# Fitting a minibinder to Listeria SecB

How does a small helical protein hold on to a surface that is mostly greasy but dotted with polar groups? It has to cover exposed hydrocarbon without crowding it or stranding groups that need hydrogen bonds. That is the problem posed by this site on the preprotein translocase subunit SecB from Listeria.

Target sequence: MKLKNSIFRFENPVLTDMYFKVNDDFIKEKMDTDTESANGSIMVKREDDELNEALVRLTIIIGEKGDSFPFELKLTMESKFLWQEGIDEETINTLLTVNAPALLLAYIRPMVSSITDSSEYPTYHIPFIDFASTEMTPTEYND

Starting 69-residue minibinder: SRSPREREQENAELDASFEMARAYKAAGAPEAARAELSTLRDALENNDDPEFQRYLRPRIEDLLRQLDQ

Modelled complex:
Amino acid sequence: MKLKNSIFRFENPVLTDMYFKVNDDFIKEKMDTDTESANGSIMVKREDDELNEALVRLTIIIGEKGDSFPFELKLTMESKFLWQEGIDEETINTLLTVNAPALLLAYIRPMVSSITDSSEYPTYHIPFIDFASTEMTPTEYND
Amino acid sequence: SRSPREREQENAELDASFEMARAYKAAGAPEAARAELSTLRDALENNDDPEFQRYLRPRIEDLLRQLDQ
């Protein structure tokens, strides 16, 4: 348990899926170094709205297809989040769609750095600022 | 001296602590947010990654200012 039993807490995040593949078709002259190389999706699963708990999953994909990036990396991490009784539903939605993904991202960043540091290409670091943690997004399921 | 992996692990925990403070503020618990930020600022003083400190320190101070509003 990272924090005391309080207003909002979460279990230790776990890695549930990982994919890394070097792009054999990479062309250095077309390299995209924009921070938009990383894309994310979230999933929120609340089995029972009367329970103050939910599963939140964040998937980060770096280096989509094509010849403009040296690799493709996909990571999925999840955790159970729990909150105090009496928090209104709008606040709960913000916690689950904004704050929980931001917390999961904090754990994903060092994994991305470690994995890409093992490749022949420069280490990729997800930017520390302005990532999806400031947006309210609808829940989305990816199969 | 710390390994790169140990440094990245510490930085992740500090970054998560900052996001917890943001969550406390969003949940209407500014005193819990302030307490978390105080602990975090103390922990950052011992951090040996200058780039990470340049990233996180301004964010801590900005959130503290927001809580004083």

All structures and binding changes here are computed, not measured.

Initially, the binder's first helix runs from the target's Pro110 past Tyr107 and Leu103 to Phe8, with a salt bridge between binder Asp15 and target Arg109. Its third helix meets target Phe128. Every swap is in the binder, and each variant is built on the running best.

## 1. Positions 22, 24 and 27

With arginine 22 to asparagine, tyrosine 24 to leucine and alanine 27 to lysine, predicted affinity sinks far below the running best. The original first-helix residues only graze the target: Arg22 at Asn99, Tyr24 at Ile7 and Phe8, and Ala27 at Ile7, Thr91 and Leu95. The variant has no reliable pose. A long, charged lysine may suit that largely greasy corner poorly, but no swap is isolated.

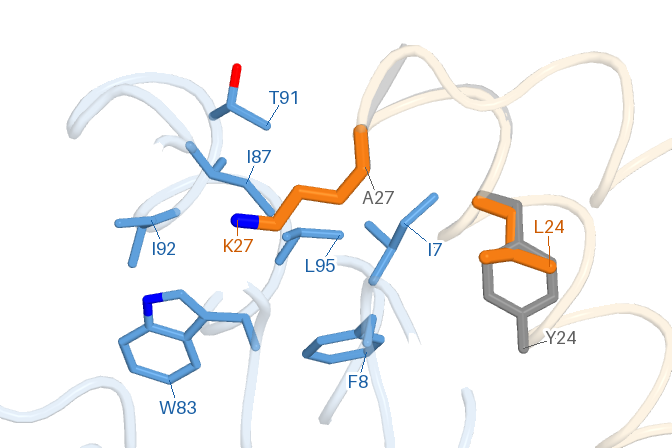
Lys27 and Leu24, overlaid on the earlier pose near target Ile7, Phe8 and Leu95, with old side chains gray, new ones orange and target residues blue. In every panel, a dashed line is a polar contact in that particular model; only those that persist from model to model count as bonds in the text.

## 2. Positions 12, 22 and 36

One would expect alanine 12 to threonine, arginine 22 to tyrosine and glutamate 36 to tyrosine to leave binding much weaker. Binder residue 12 moves from target Pro110 to Tyr107, while Tyr22 still only brushes Asn99. The second helix picks up target Leu3 and Met1 through Tyr36 and Thr39, and binder Ala29 loses target Ile7. Perhaps branched threonine fits badly, though the contacts do not settle it.

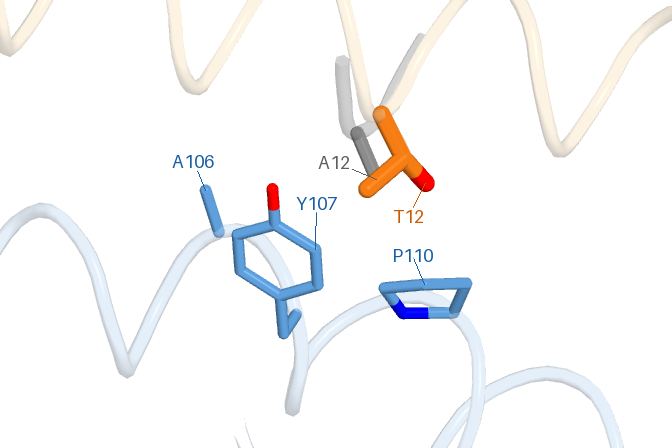
Alanine 12 to threonine, beside target Ala106, Tyr107 and Pro110.

## 3. Positions 25, 36 and 55

Relative to the running best, lysine 25 to arginine, glutamate 36 to glutamine and tyrosine 55 to arginine make a predicted equivalent binder. Positions 25 and 36 make no lasting contact either way. Position 55 gives up its packing on target Phe128, suggesting that this contact is dispensable here.

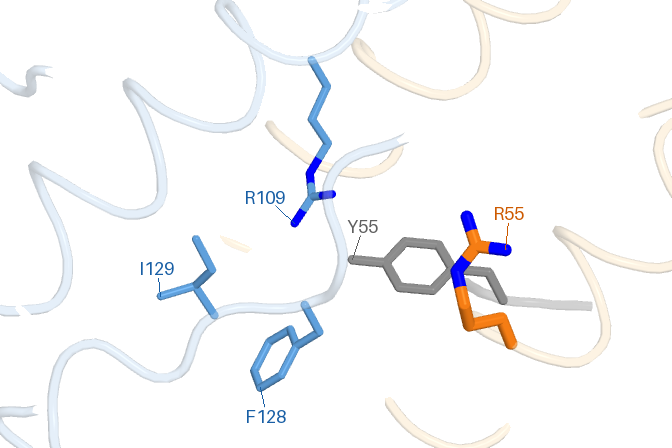
Tyrosine 55 to arginine, near target Arg109, Phe128 and Ile129.

## 4. Position 13

What is modeled here is glutamate 13 to leucine, and it appears to impair binding severely. Binder Glu13 has no stable partner, whereas leucine skims target Tyr107 and the pose shifts. The new greasy group may favor a poorer seating of the first helix.

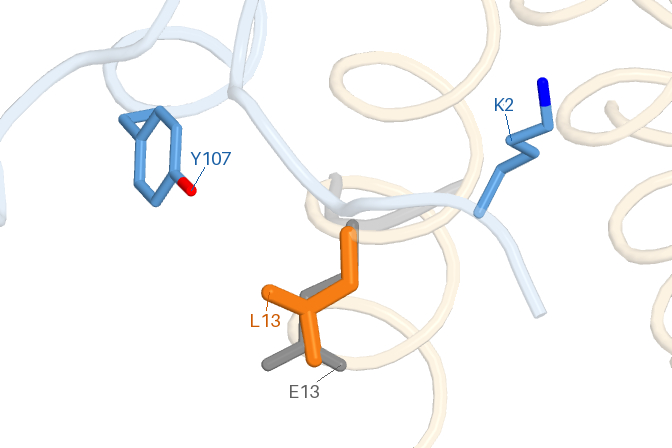
Glutamate 13 to leucine, with target Lys2 and Tyr107.

## 5. Positions 36 and 55

The variant with glutamate 36 to alanine and tyrosine 55 to isoleucine is expected to bind on par with the running best. Binder Ala36 grazes target Leu3, and binder Ala27 settles against target Ile7. Position 55 again lets go of target Phe128 without apparent net cost.

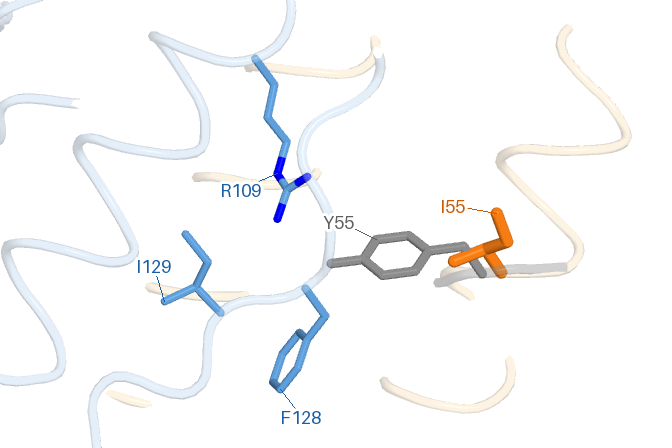
Tyrosine 55 to isoleucine, near target Arg109, Phe128 and Ile129.

## 6. Position 19

With glutamate 19 to tyrosine, the modeled complex seems more loosely bound. Glutamate lies against target Ala102 and Leu103, presumably using its hydrocarbon stem. Tyrosine keeps only Ala102, and binder Ala16 loses target Tyr107. The rigid ring may be too bulky to let the helix lie close.

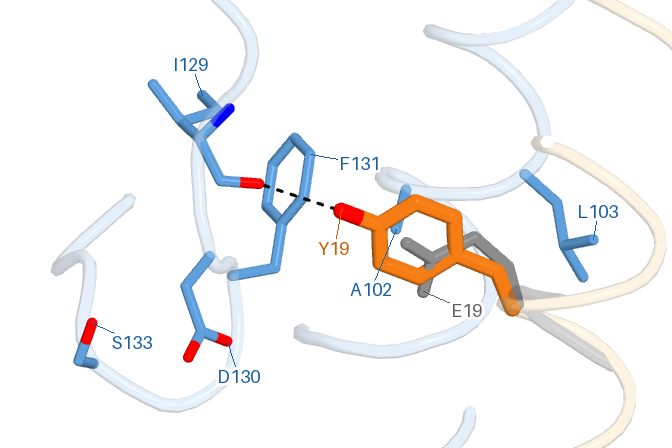
Glutamate 19 to tyrosine, beside target Ala102 and Leu103.

## 7. Positions 8 and 24

With glutamate 8 to glutamine and tyrosine 24 to asparagine, computed affinity falls below the running best. Binder Gln8 keeps target Pro110. Asn24 replaces a glancing aromatic contact with hydrogen bonds to target Ser6 and the Ile7 backbone, and binder Ala27 gains Ile7. The contacts do not explain the loss, though hydrogen bonds must always repay the cost of displacing water.

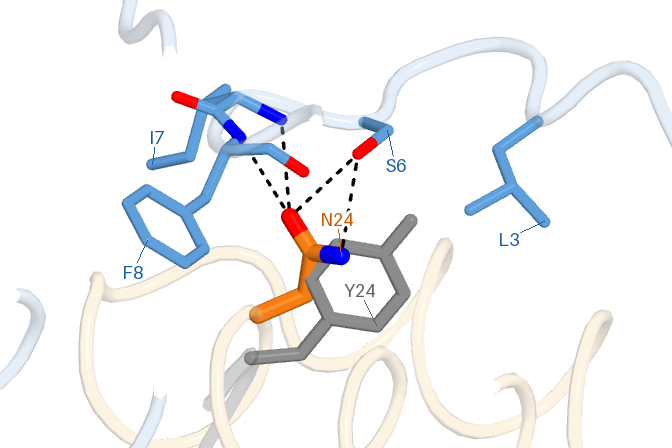
Tyrosine 24 to asparagine, with target Ser6, Ile7 and Phe8.

## 8. Position 22

One would expect arginine 22 to glutamate to leave the binder holding about as tightly. Both side chains merely brush target Asn99. Since reversing the charge changes little, this position probably has no important electrostatic partner.

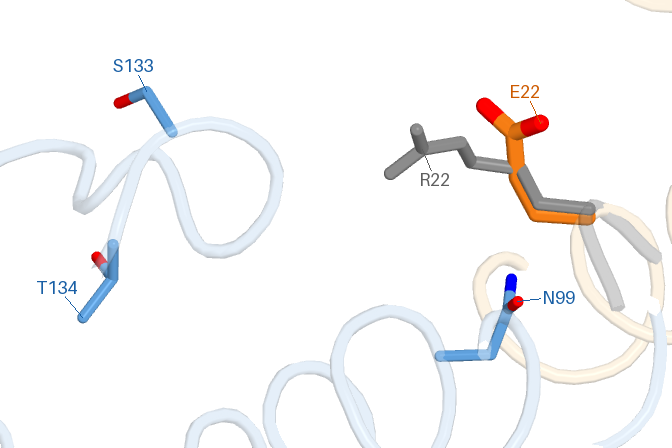
Arginine 22 to glutamate, near target Asn99, Ser133 and Thr134.

## 9. Positions 20, 36 and 55

Methionine 20 to glutamine, glutamate 36 to asparagine and tyrosine 55 to phenylalanine make a predicted poorer binder. Binder Met20 nestles against target Phe8, Phe10 and Leu103, and glutamine trades that for a hydrogen bond to the Phe8 backbone. Asn36 has no lasting partner, while Phe55 keeps target Phe128 and adds Ile129. The lost packing may go uncompensated in this combination.

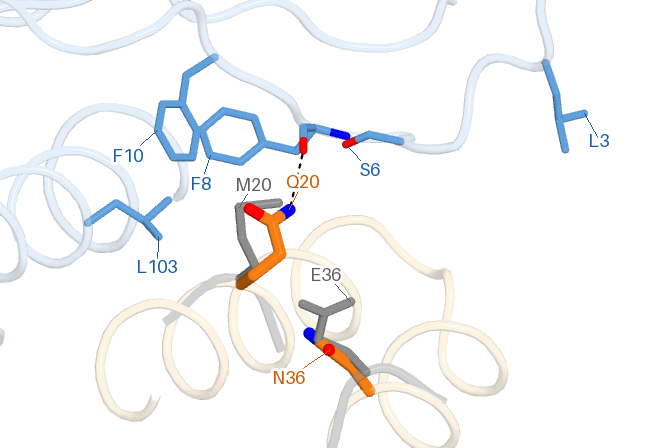
Methionine 20 to glutamine and glutamate 36 to asparagine, with target Leu3, Phe8, Phe10 and Leu103.

## 10. Positions 18 and 59

Phenylalanine 18 to tyrosine and arginine 59 to histidine, modeled together, appear to enhance binding. Previously, binder Phe18 had no stable contact and Arg59 only skimmed target Ile129. Both new rings rest on target Phe128, plausibly covering its aromatic surface from the first and third helices. The credit cannot be divided, and both swaps enter the running best.

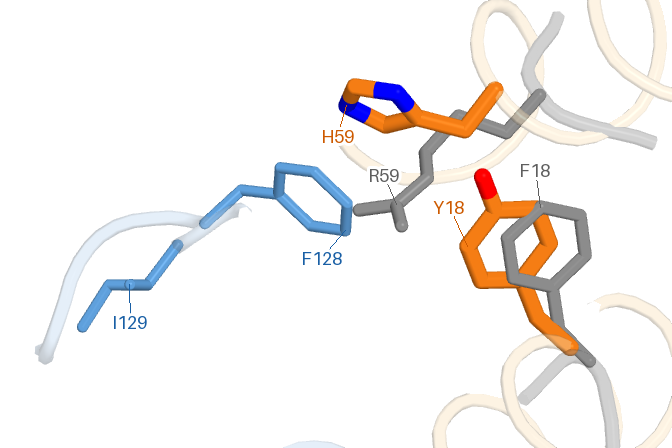
Arginine 59 to histidine and phenylalanine 18 to tyrosine, with target Phe128 and Ile129.

## 11. Position 8

The glutamate 8 to methionine variant is predicted to bind more strongly than the running best. Glutamate now only grazes target Pro110, Ser113 and Ser114, whereas methionine sits against Pro110 and Met111. A flexible, nonpolar chain probably suits this patch better than a charge. Binder Tyr55 also gains target Arg109, although binder Ala12 and Ala27 lose target Pro110 and Leu95, respectively. Met8 is carried forward.

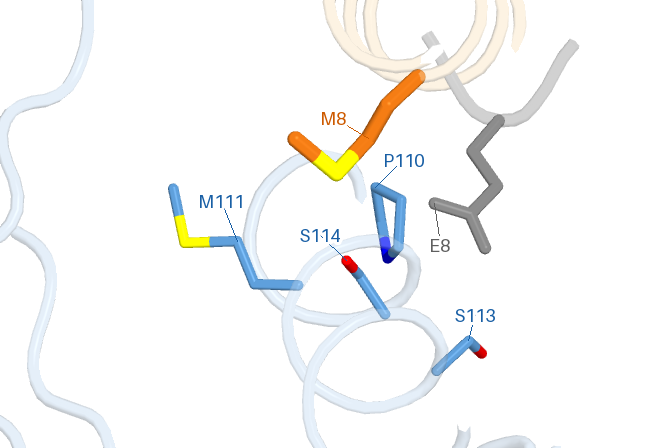
Glutamate 8 to methionine, with target Pro110, Met111, Ser113 and Ser114.

## 12. Positions 16 and 36

With alanine 16 to glycine and glutamate 36 to methionine, the predicted complex seems looser. Binder Ala16 rests on target Tyr107, but glycine only skims Leu103 and Ala106. Position 36 stays uninvolved. Hydrogen bonds appear from binder Tyr24 to the target's Ile7 backbone and from binder Glu51 to target His125. Glycine is the likelier cause, since it removes a methyl group and tends to destabilize helices.

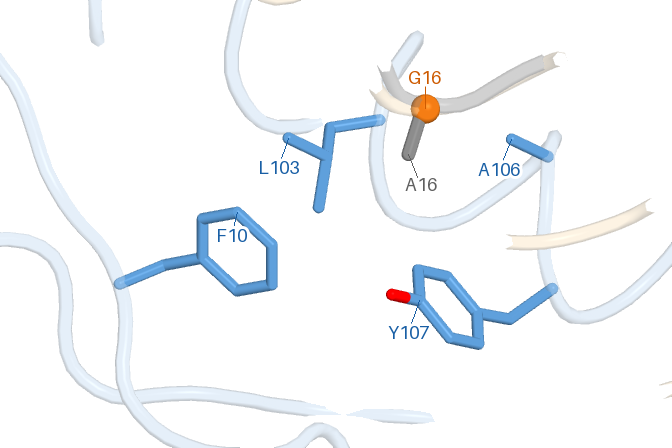
Alanine 16 to glycine, with target Leu103, Ala106 and Tyr107.

## 13. Positions 20, 26 and 55

With methionine 20 to glutamine, alanine 26 to valine and tyrosine 55 to phenylalanine, predicted affinity rises above the running best. Binder Gln20 again exchanges packing for the hydrogen bond to target Phe8's backbone. Val26 sits against target Thr94 and Leu95, where alanine made only light contact. Phe55 loses a hydrogen bond to target Arg109 but still leans on it and Phe128, and adds Pro127.

Gln20 and Phe55 also appeared in variant 9, which points to valine's extra bulk as helpful. However, the background and position 36 differ too, so this remains an inference. All three swaps are kept.

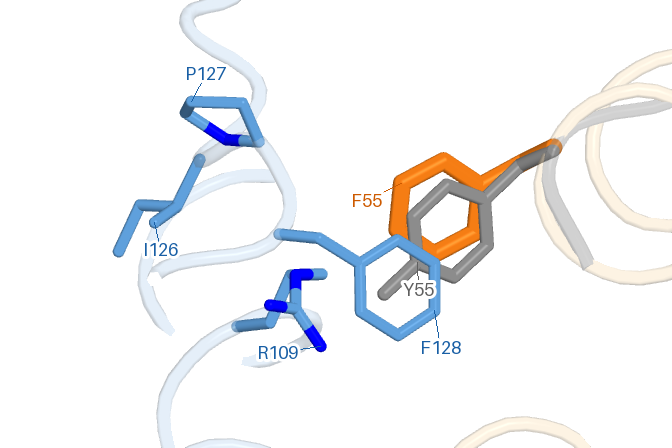
Tyrosine 55 to phenylalanine, with target Arg109, Pro127 and Phe128.

## 14. Positions 23, 24 and 55

One would expect alanine 23 to glutamine, tyrosine 24 to methionine and phenylalanine 55 to leucine to weaken binding greatly. Beforehand, binder Ala23 fits against target Phe8 and Asn99, Tyr24 against Ile7, and Phe55 against Arg109, Pro127 and Phe128. Afterward, no dependable pose emerges. Glutamine may overfill alanine's space, but losing either ring could also matter.

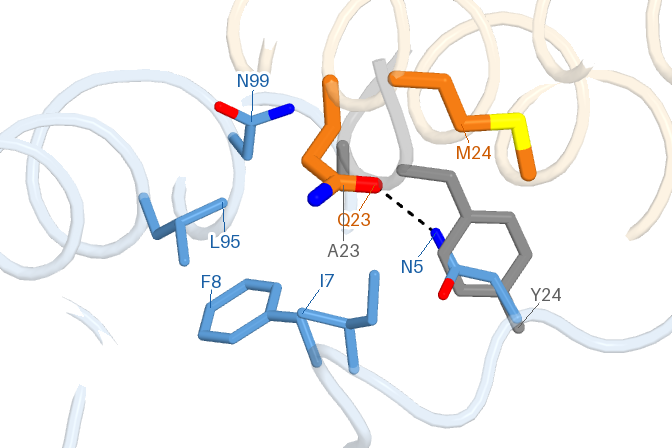
Alanine 23 to glutamine and tyrosine 24 to methionine, near target Ile7, Phe8 and Asn99.

## 15. Positions 15 and 59

Aspartate 15 to methionine and histidine 59 to phenylalanine make a predicted poorer binder. Binder residue 15 abandons target Ala106 and the Arg109 salt bridge for Phe128, which Phe59 still contacts. Binder Phe55 also loses target Arg109, and smaller contacts rearrange along the first helix. Leaving that arginine without its countercharge is a plausible cause.

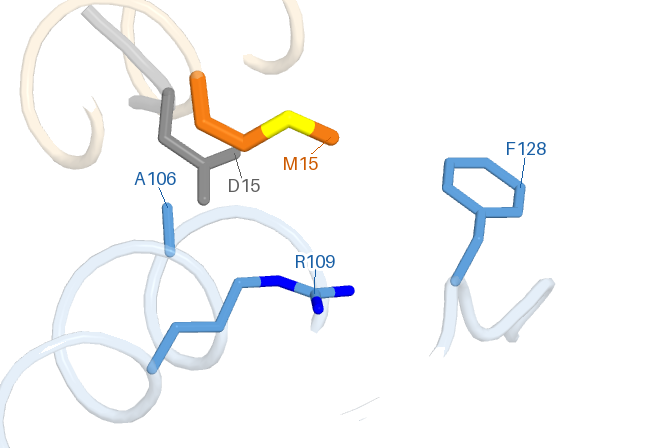
Aspartate 15 to methionine, with target Ala106, Arg109 and Phe128.

## 16. Positions 19, 20 and 56

Modeled together, glutamate 19 to serine, glutamine 20 to tyrosine and leucine 56 to isoleucine appear to impair binding. Binder Ser19 retains target Ala102 and Leu103, and Ile56 retains Phe128. Tyr20 replaces the hydrogen bond to target Phe8's backbone with packing on Phe10 and Leu103. Methionine packed there too, so ring bulk may be the trouble, though the other swaps could contribute.

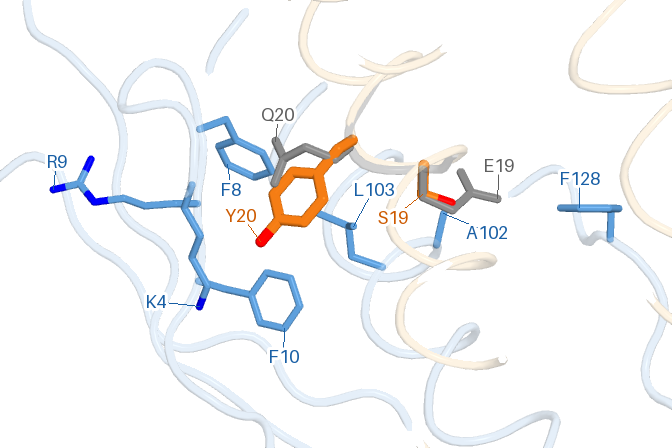
Glutamine 20 to tyrosine and glutamate 19 to serine, with target Phe8, Phe10, Ala102 and Leu103.

## What this target wants

The best design is variant 13, combining Met8, Tyr18, Gln20, Val26, Phe55 and His59. It has a confidently modeled interface and is predicted to bind far better than the start.

Final sequence: SRSPRERMQENAELDASYEQARAYKVAGAPEAARAELSTLRDALENNDDPEFQRFLRPHIEDLLRQLDQ

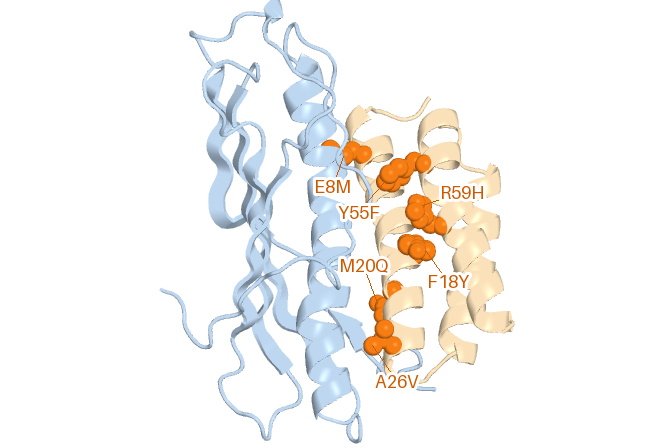
The final complex, with the target pale blue, the binder pale orange and side chains that differ from the start as orange spheres.

The predictions favor a close-lying first helix with nonpolar contacts toward each end: methionine at binder position 8 for target Pro110 and Met111, and probably valine at 26 for Thr94 and Leu95. Between them, they support small alanines at binder positions 12, 16 and 23, Asp15 paired with target Arg109, and Glu19 lying across target Ala102 and Leu103. Position 20 can offer methionine's packing or, in the right company, glutamine's hydrogen bond.

Target Phe128 appears best served by a cluster of binder Tyr18, Phe55, Leu56 and His59. Binder Tyr24 is worth keeping beside target Ile7, since every variant replacing it fares worse, while position 22 tolerates either charge.

The clearest things to avoid are leucine at binder position 13 and tyrosine at 19. Evidence from combined swaps also argues against glycine at 16, larger side chains at 12 and 23, lysine at 27 and giving up the Asp15 salt bridge.